Interviewer: The target is an immunoglobulin-like domain-containing protein from Phocaeicola plebeius: MNMIQNHYPLNTKNVYAILLNPKLKSLIFGGDWTLQKWENGSWMGAKMNGMYGFGDVGMQLNFAPDYYCFSYPVSCYRITPGKYRIIQSFHDGREEITVSAEFWIDE

The starting minibinder is: MTIYRVNGTEYTEEEVHEKVAEIFRNAGLEFKKKLKTKESLLDGFMMIVMVEFPDADISDIEIID

This is the structural model for those sequences.
């Protein structure tokens, strides 16, 4: 998975990513992606703003696109400047697949 | 000729393809496919709307054949 931008301003509401699907798999996924921040040599879970993330509903498209574009509302988290990553999981009917993409929040 | 419009900005089919390719390059990817079907062109246009027009809603969008 690749971020559309490597750097976002501190007040960004959303970040965006592209997942290539060249084998045209019909992926099943939820809205419960996670955000982590790189702190002191490790990935730490980012803290939410008291509002919670997406509803936990499994999704499957009726078609298999050759790419997905995701919008991640990072404004749900308490954001400080630093290095972050999005983690998203999918199921392709046989196994669970986990992908990630890194980006920076600038001050 | 189909025109894809959002908030007064119009894209031809070729312009949708060019903009999608630009978004892919910004992500460090190469967009290798041609947008040939209505479904693929709509998918590409909706990516443009999400990325470039995040405040637009369904009422701001028109597809003109």
């Amino acid at each position: 998975m690749n971020m559309i931008q490597n750097h976002y301003p501190l007040n960004t509401k959303n970040v965006y990513a592209i997942l290539l699907n060249p084998k045209l798999k019909s992926l099943i996924f939820g809205g419960d992606w996670t955000l982590q921040k790189w702190e002191n040599g490790s990935w730490m879970g980012a803290k939410m703003n008291g509002m919670y993330g997406f509803g936990d509903v499994g999704m499957q498209l009726n078609f298999a696109p050759d790419y997905y574009c995701f919008s991640y509302p990072v404004s749900c988290y308490r954001i400080t400047p630093g290095k972050y990553r999005i983690i998203q999981s999918f199921h392709d009917g046989r196994e669970e697949i986990t992908v990630s993409a890194e980006f920076w929040i600038d001050e | 000729m189909t025109i894809y419009r959002v908030n007064g900005t119009e894209y031809t089919e070729e312009e949708v393809h060019e903009k999608v390719a630009e978004i892919f390059r910004n992500a460090g990817l190469e967009f290798k496919k041609k947008l040939k079907t209505k479904e693929s062109l709509l998918d590409g246009f909706m990516m443009i709307v999400m990325v470039e027009f995040p405040d637009a809603d369904i009422s701001d969008i028109e597809i003109i054949d």

Designer: Every structure and effect described here comes from computation rather than measurement.

Interviewer: Asn26Val + Ala27Leu would impair predicted recognition of the target. True?

Designer: True, severely. In the binder's first helix, Asn26 grazes target Met3 and Ile4, while Ala27 makes a backbone hydrogen bond to target Asn2. The mutant has no reliable pose. Leucine may crowd this close approach, but the starting design stays the running best.

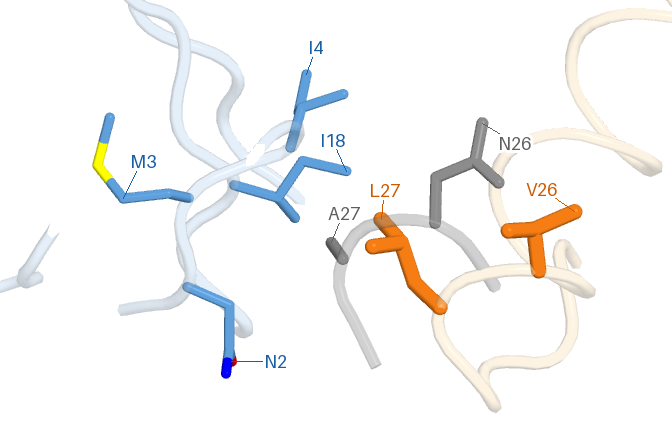
Asn26Val + Ala27Leu near target Asn2, Met3 and Ile4, with old side chains gray, new ones orange and target residues blue. Throughout, dashed lines are the polar contacts of just the one model drawn; the text counts only contacts that most of the models share.

Interviewer: True or false: Leu29Asn + Asp43Val is predicted to favor binding.

Designer: False; it would strongly disfavor it. Binder Leu29, in the loop, rests against target Asn2, Ile18 and Leu20, and Asp43, in the second helix, brushes target Phe63 and Tyr67. The mutant cannot be placed confidently; polar asparagine may suit the greasy Ile18 and Leu20 poorly.

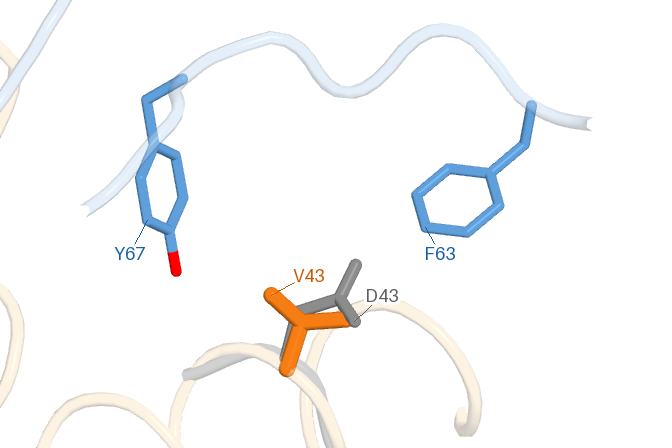
Asp43Val laid onto the earlier pose, beside target Phe63 and Tyr67.

Interviewer: Where does Phe24Tyr + Leu29Tyr stand in predicted binding?

Designer: Far behind the running best. Binder Phe24, in the first helix, lies against target Ile18 and Tyr67. Both substitutions bring hydroxyls to a largely nonpolar patch, a possible reason why no dependable pose emerges.

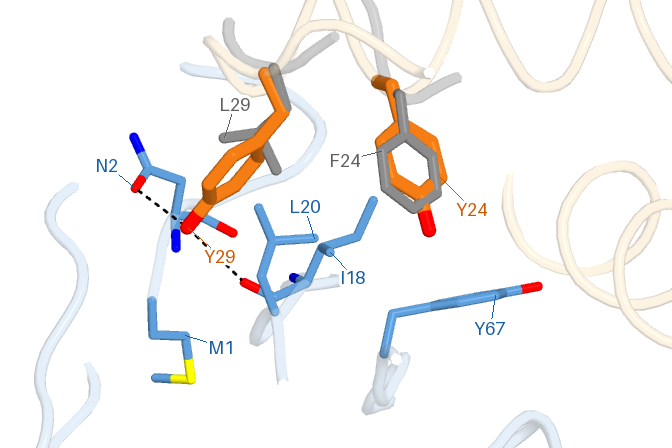
Phe24Tyr + Leu29Tyr near target Ile18, Leu20 and Tyr67.

Interviewer: What does Leu29Met + Phe31Met do to predicted affinity?

Designer: Lowers it. The binder loop trades Leu29 and the Phe31 ring, which meets target Tyr67, for flexible chains. The placement becomes uncertain, hinting that shape matters alongside hydrophobicity.

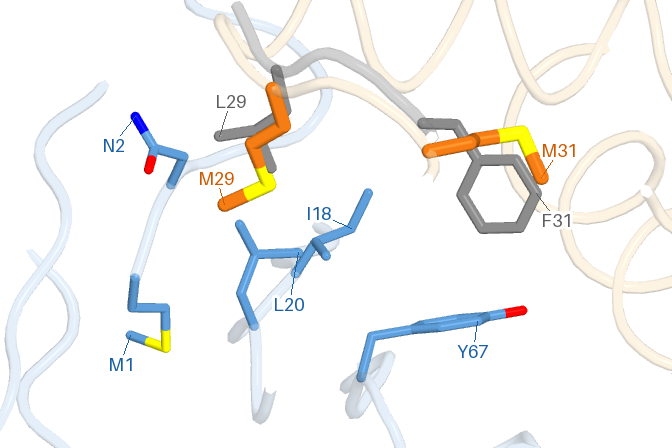
Leu29Met + Phe31Met near target Ile18, Leu20 and Tyr67.

Interviewer: Ala27Gly + Met47Lys would impair modelled recognition. True?

Designer: True, greatly, and the pose is unresolved. Binder Met47, in the second helix, nestles against target Tyr67 and Cys69. Lysine could bury a charge there, and glycine could loosen the first helix.

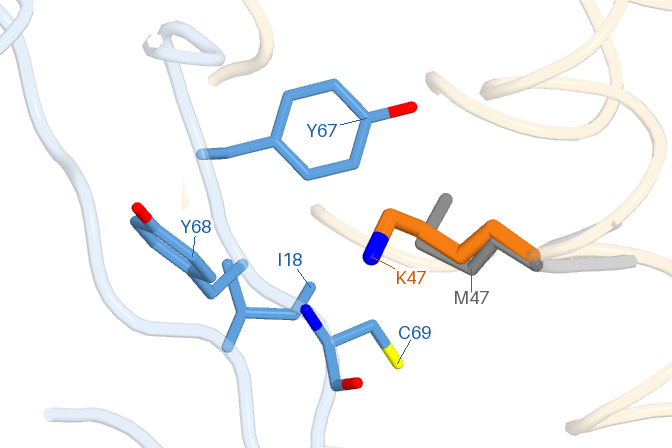
Met47Lys laid onto the earlier pose, near target Ile18, Tyr67 and Cys69.

Interviewer: True or false: Phe24Leu + Met50Gln would favor computed binding.

Designer: False; it would be much weaker. Binder Met50, in the second helix, touches target Tyr16, Cys69 and Ser71, with a backbone hydrogen bond to Tyr16. Making it polar while removing the Phe24 ring leaves no trustworthy pose, perhaps through lost nonpolar packing.

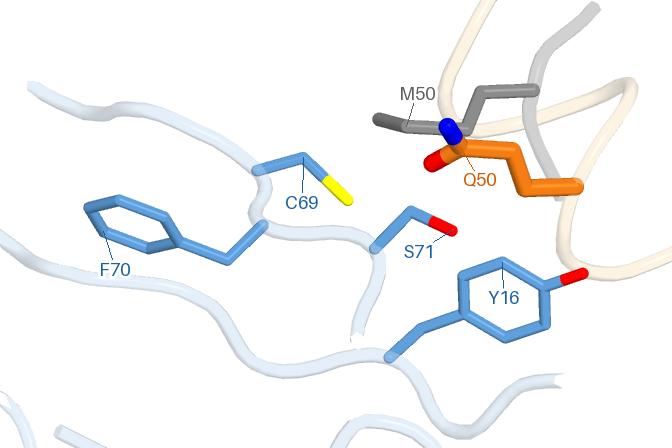
Met50Gln near target Tyr16, Cys69 and Ser71.

Interviewer: Where do the predictions put Phe31Trp + Asp43Glu?

Designer: Behind the running best. Both binder residues border target Tyr67 and both grow, with position 43 staying negative. Crowding is conceivable, but without a credible pose the cause is unclear.

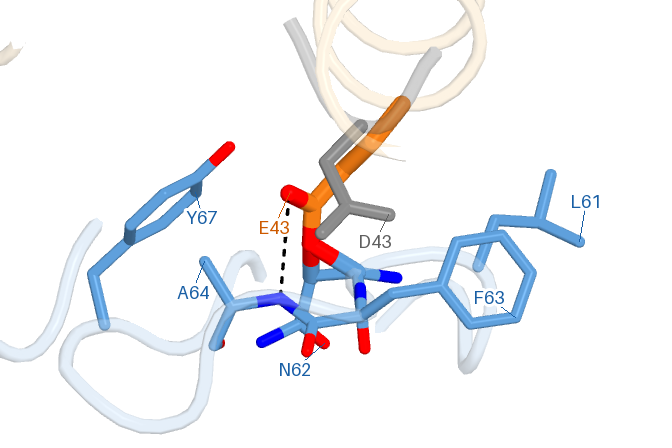
Asp43Glu near target Phe63 and Tyr67.

Interviewer: Tell me what Asp43Asn + Val51Ile does to expected affinity.

Designer: Raises it greatly, making this the running best. Where Asp43 only skimmed the target, Asn43 sits against Tyr67 and hydrogen-bonds to its backbone. An amide can donate hydrogen bonds, which a charged carboxylate cannot. In the same helix, Ile51 keeps valine's contacts with target Ile4 and Tyr16 and adds Cys69. Binder Gly44 also gains a backbone hydrogen bond to target Tyr67, and Phe24 reaches target Leu20. Either substitution could be responsible.

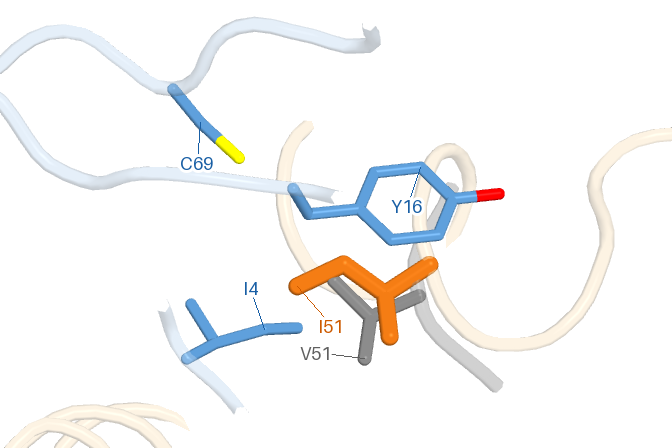
Val51Ile beside target Ile4, Tyr16 and Cys69.

Interviewer: Phe24Pro + Leu29Phe would impair predicted recognition. True?

Designer: True, badly. The binder adopts another pose, abandoning both positions' contacts with target Ile18 and Leu20. Pro24 holds no stable contact and Phe29 merely grazes target Phe63. Proline probably disrupts the first helix.

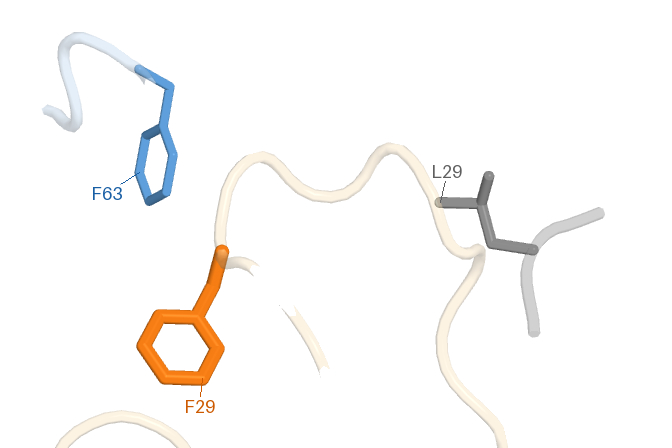
Leu29Phe with the old binder laid onto the new pose, near target Phe63.

Interviewer: True or false: Ile23Leu + Leu29Ala is expected to favor binding.

Designer: False; it would sharply disfavor it, with no convincing pose. Binder Ile23, in the first helix, leans on target Ile4. Leucine changes that shape, and alanine is probably too short to replace Leu29 against target Ile18 and Leu20.

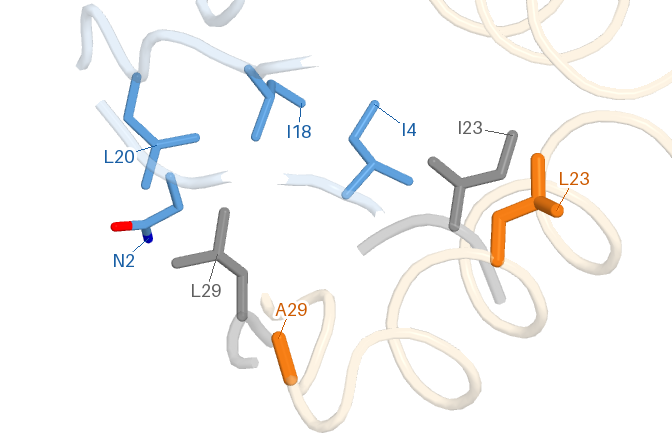
Ile23Leu + Leu29Ala near target Ile4, Ile18 and Leu20.

Interviewer: Where does Leu29Ala + Phe31Leu stand in modelled binding?

Designer: Far behind. Both smaller loop residues lose their hold on the target, the pose shifts, and binder Lys33 loses its salt bridge to target Asp66. The loop seems to need enough bulk to stay seated.

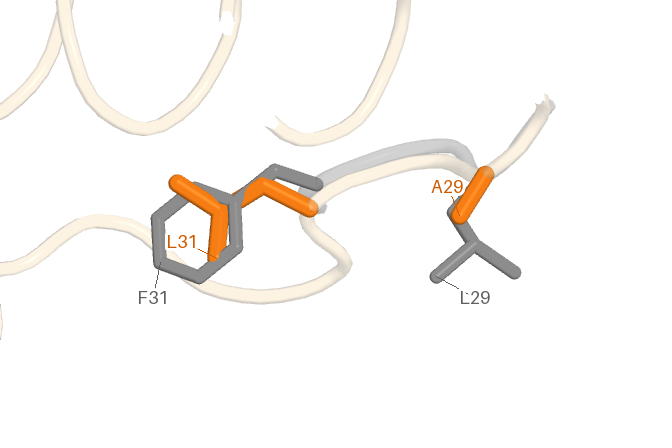
Leu29Ala + Phe31Leu with the old binder laid onto the new pose and no target residue close enough to draw.

Interviewer: What does Leu29Tyr + Met47Leu do to computed affinity?

Designer: Lowers it greatly. Tyr29 keeps leucine's contacts and adds hydrogen bonds to the backbone of target Asn2 and Ile18. But Leu47 misses target Ile18, which Met47 reaches in the running best, and binder Phe31 and Asn43 let go of target Tyr67. Those losses apparently outweigh the gains, including binder Met50 meeting target Leu61.

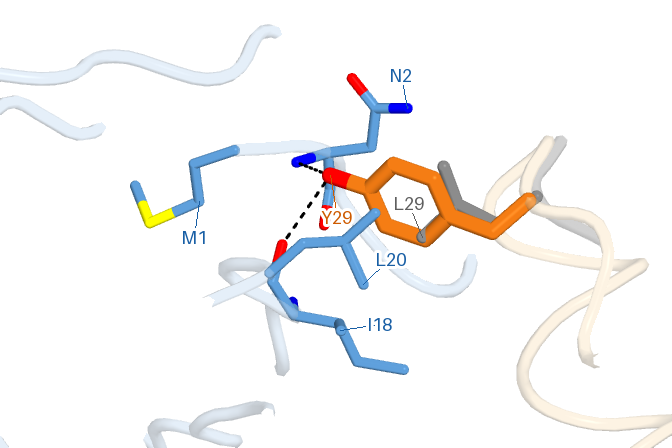
Leu29Tyr beside target Asn2, Ile18 and Leu20.

Interviewer: Met47Asp + Met50Phe would impair predicted recognition. True?

Designer: True, heavily. Asp47 hydrogen-bonds to target Tyr67 but gives up methionine's packing. Phe50 leaves target Tyr16, Cys69, Phe70 and Ser71 for Leu61, and binder Asn43 detaches from target Tyr67. This surface seems to prefer flexible, nonpolar chains.

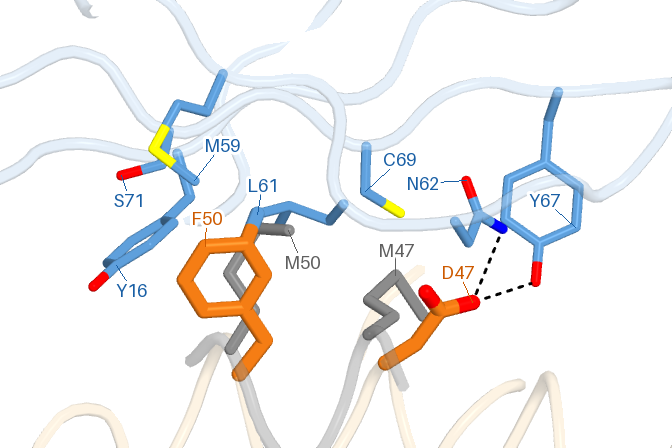
Met47Asp + Met50Phe near target Tyr16, Leu61, Tyr67 and Cys69.

Interviewer: True or false: Asn7Arg + Met47Leu would favor modelled binding.

Designer: False; it would be far weaker. Binder loop position 7 has no lasting target contact either way. Leu47 again keeps target Tyr67 and Cys69 but misses Ile18, and the hydrogen bond from binder Asn43 disappears. That suggests methionine's reach matters, although leucine never appears alone.

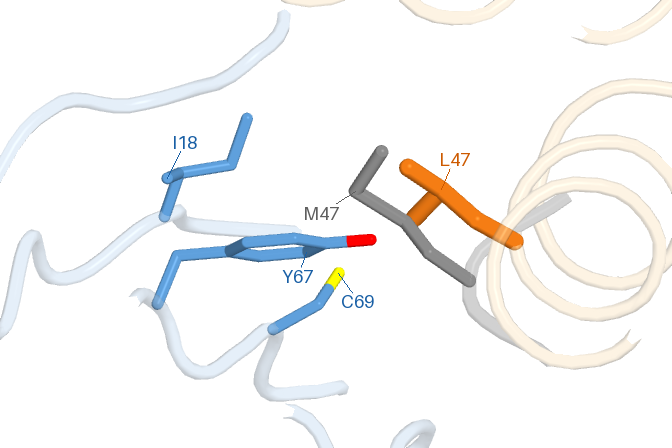
Met47Leu beside target Ile18, Tyr67 and Cys69.

Interviewer: Where does Lys32Tyr + Leu35Ser stand in predicted binding?

Designer: Ahead, so it becomes the running best. Neither original loop residue holds the target, nor does Ser35. Tyr32, however, settles against target Leu20 and hydrogen-bonds to the backbone of Asp66. That plausibly outweighs losing binder Phe31's contact with target Tyr67 and the Lys33 salt bridge, though Ser35 could help indirectly.

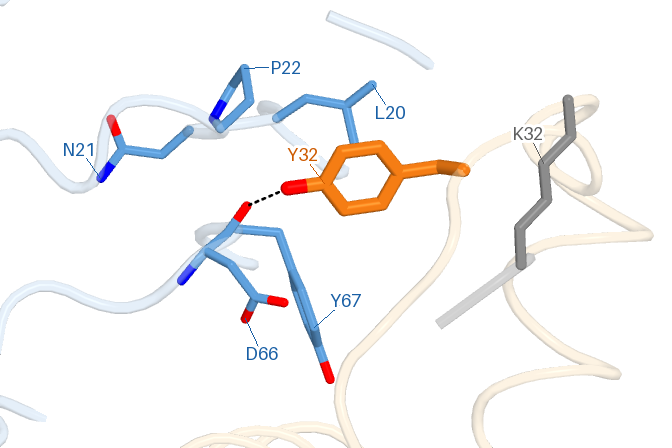
Lys32Tyr with the old binder laid onto the new pose, near target Leu20, Asp66 and Tyr67.

Interviewer: Tell me what Phe24Leu + Tyr32Arg does to expected affinity.

Designer: Lowers it sharply. Leu24 keeps target Ile18 but loses Leu20 and Tyr67, while Arg32 retains none of tyrosine's contacts. Binder Val20 and Phe31 move against target Tyr67, apparently without making up for the missing rings.

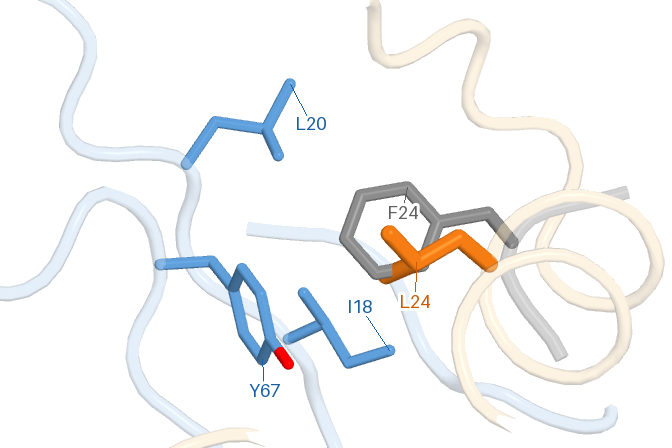
Phe24Leu beside target Ile18, Leu20 and Tyr67.

Interviewer: Glu15Gln + Phe31Asp would impair computed recognition. True?

Designer: Not true; it stays about steady, and the running best stands. Position 15, in the first helix, is off the interface. Binder Phe31 now only brushes target Leu20, so Asp31 has little to lose. Binder Phe24 slips off target Leu20, perhaps offset by Tyr32 meeting target Pro22 and by Ser35 and Ser40 hydrogen-bonding to target Asp66.

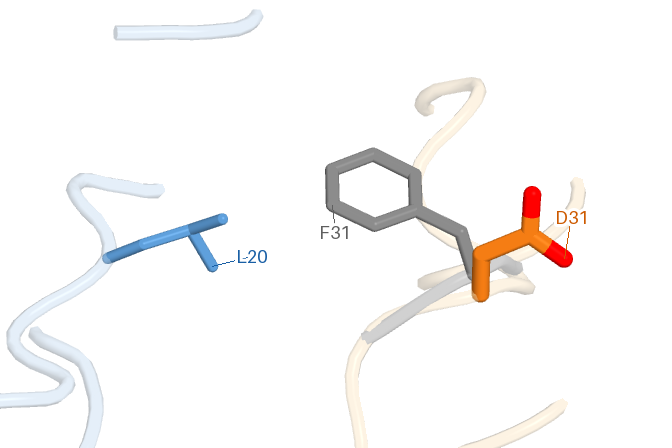
Phe31Asp near target Leu20.

Interviewer: True or false: Ser40Pro + Asn43Tyr is predicted to favor binding.

Designer: False; it would disfavor it. Pro40 trades serine's light touch on target Asp66 and Tyr67 for contact with Phe63. Tyr43 adds target Met59 and Tyr68, and its hydrogen bond goes to the backbone of Cys69 instead of Tyr67. These contacts don't explain the decline; proline might strain the second helix.

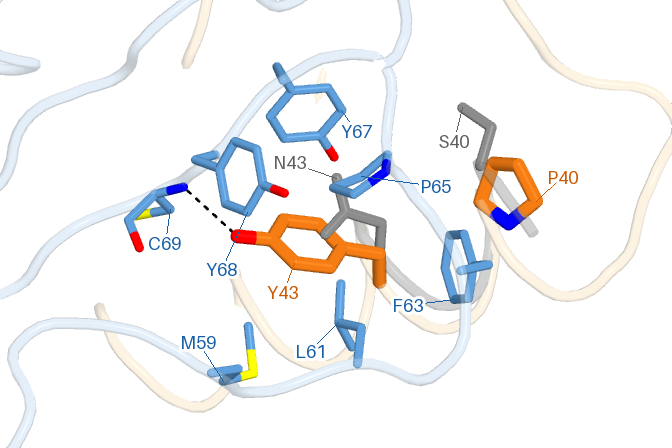
Ser40Pro + Asn43Tyr near target Met59, Phe63, Tyr67 and Cys69.

Interviewer: Where does Leu29Ile + Glu39Lys stand in modelled binding?

Designer: About level, so neither substitution is kept. Ile29 preserves leucine's contacts with target Asn2, Ile18 and Leu20. Position 39, in the second helix, touches target Phe63 with either charge, presumably through its hydrocarbon stem.

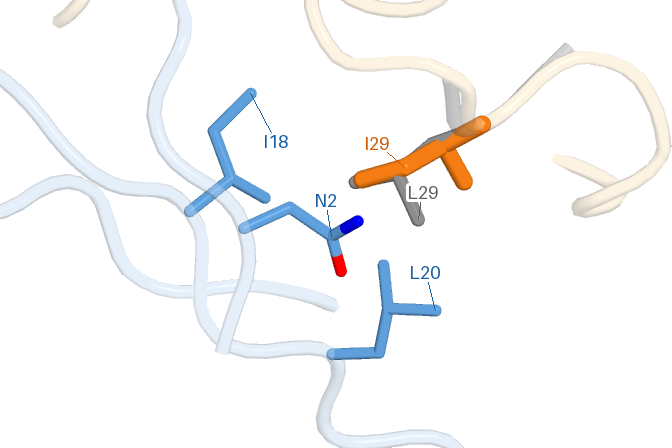
Leu29Ile beside target Asn2, Ile18 and Leu20.

Interviewer: Which design is best overall?

Designer: The one carrying Lys32Tyr + Leu35Ser + Asp43Asn + Val51Ile, which has a confidently modelled interface and is predicted to bind far better than the start: MTIYRVNGTEYTEEEVHEKVAEIFRNAGLEFYKKSKTKESLLNGFMMIVMIEFPDADISDIEIID

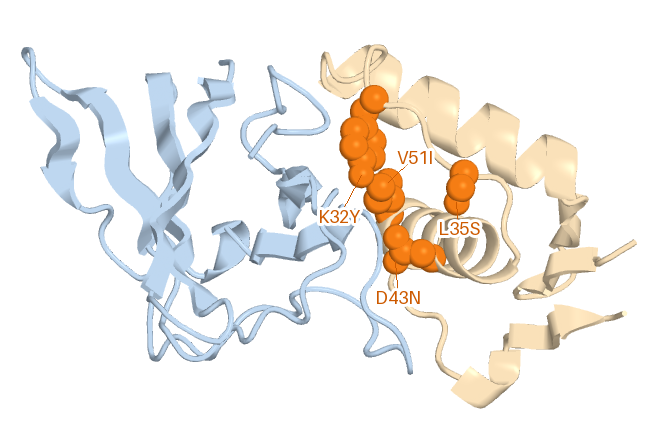
The final complex, with the target pale blue, the binder pale orange and side chains that differ from the start as orange spheres.

Interviewer: What does this target want from a binder?

Designer: The predictions favor nonpolar cover for target Ile4, Tyr16, Ile18, Leu20, Tyr67 and Cys69. On the binder, that means phenylalanine at 24, leucine or isoleucine at 29, methionines at 47 and 50, isoleucines at 23 and 51, and probably a small residue at 27. They also favor side chains that both pack and hydrogen-bond to the target's backbone: Asn43 at target Tyr67, and Tyr32 at target Asp66. Binder positions 15 and 39 look tolerant, as does 31 once Tyr32 is present.

Since the substitutions come in pairs, individual preferences are inferences. The predictions argue against charge at binder position 47, shrinking 24 or 29, prolines in the helices, and adding bulk or hydrogen bonds at the expense of the contacts around target Tyr67.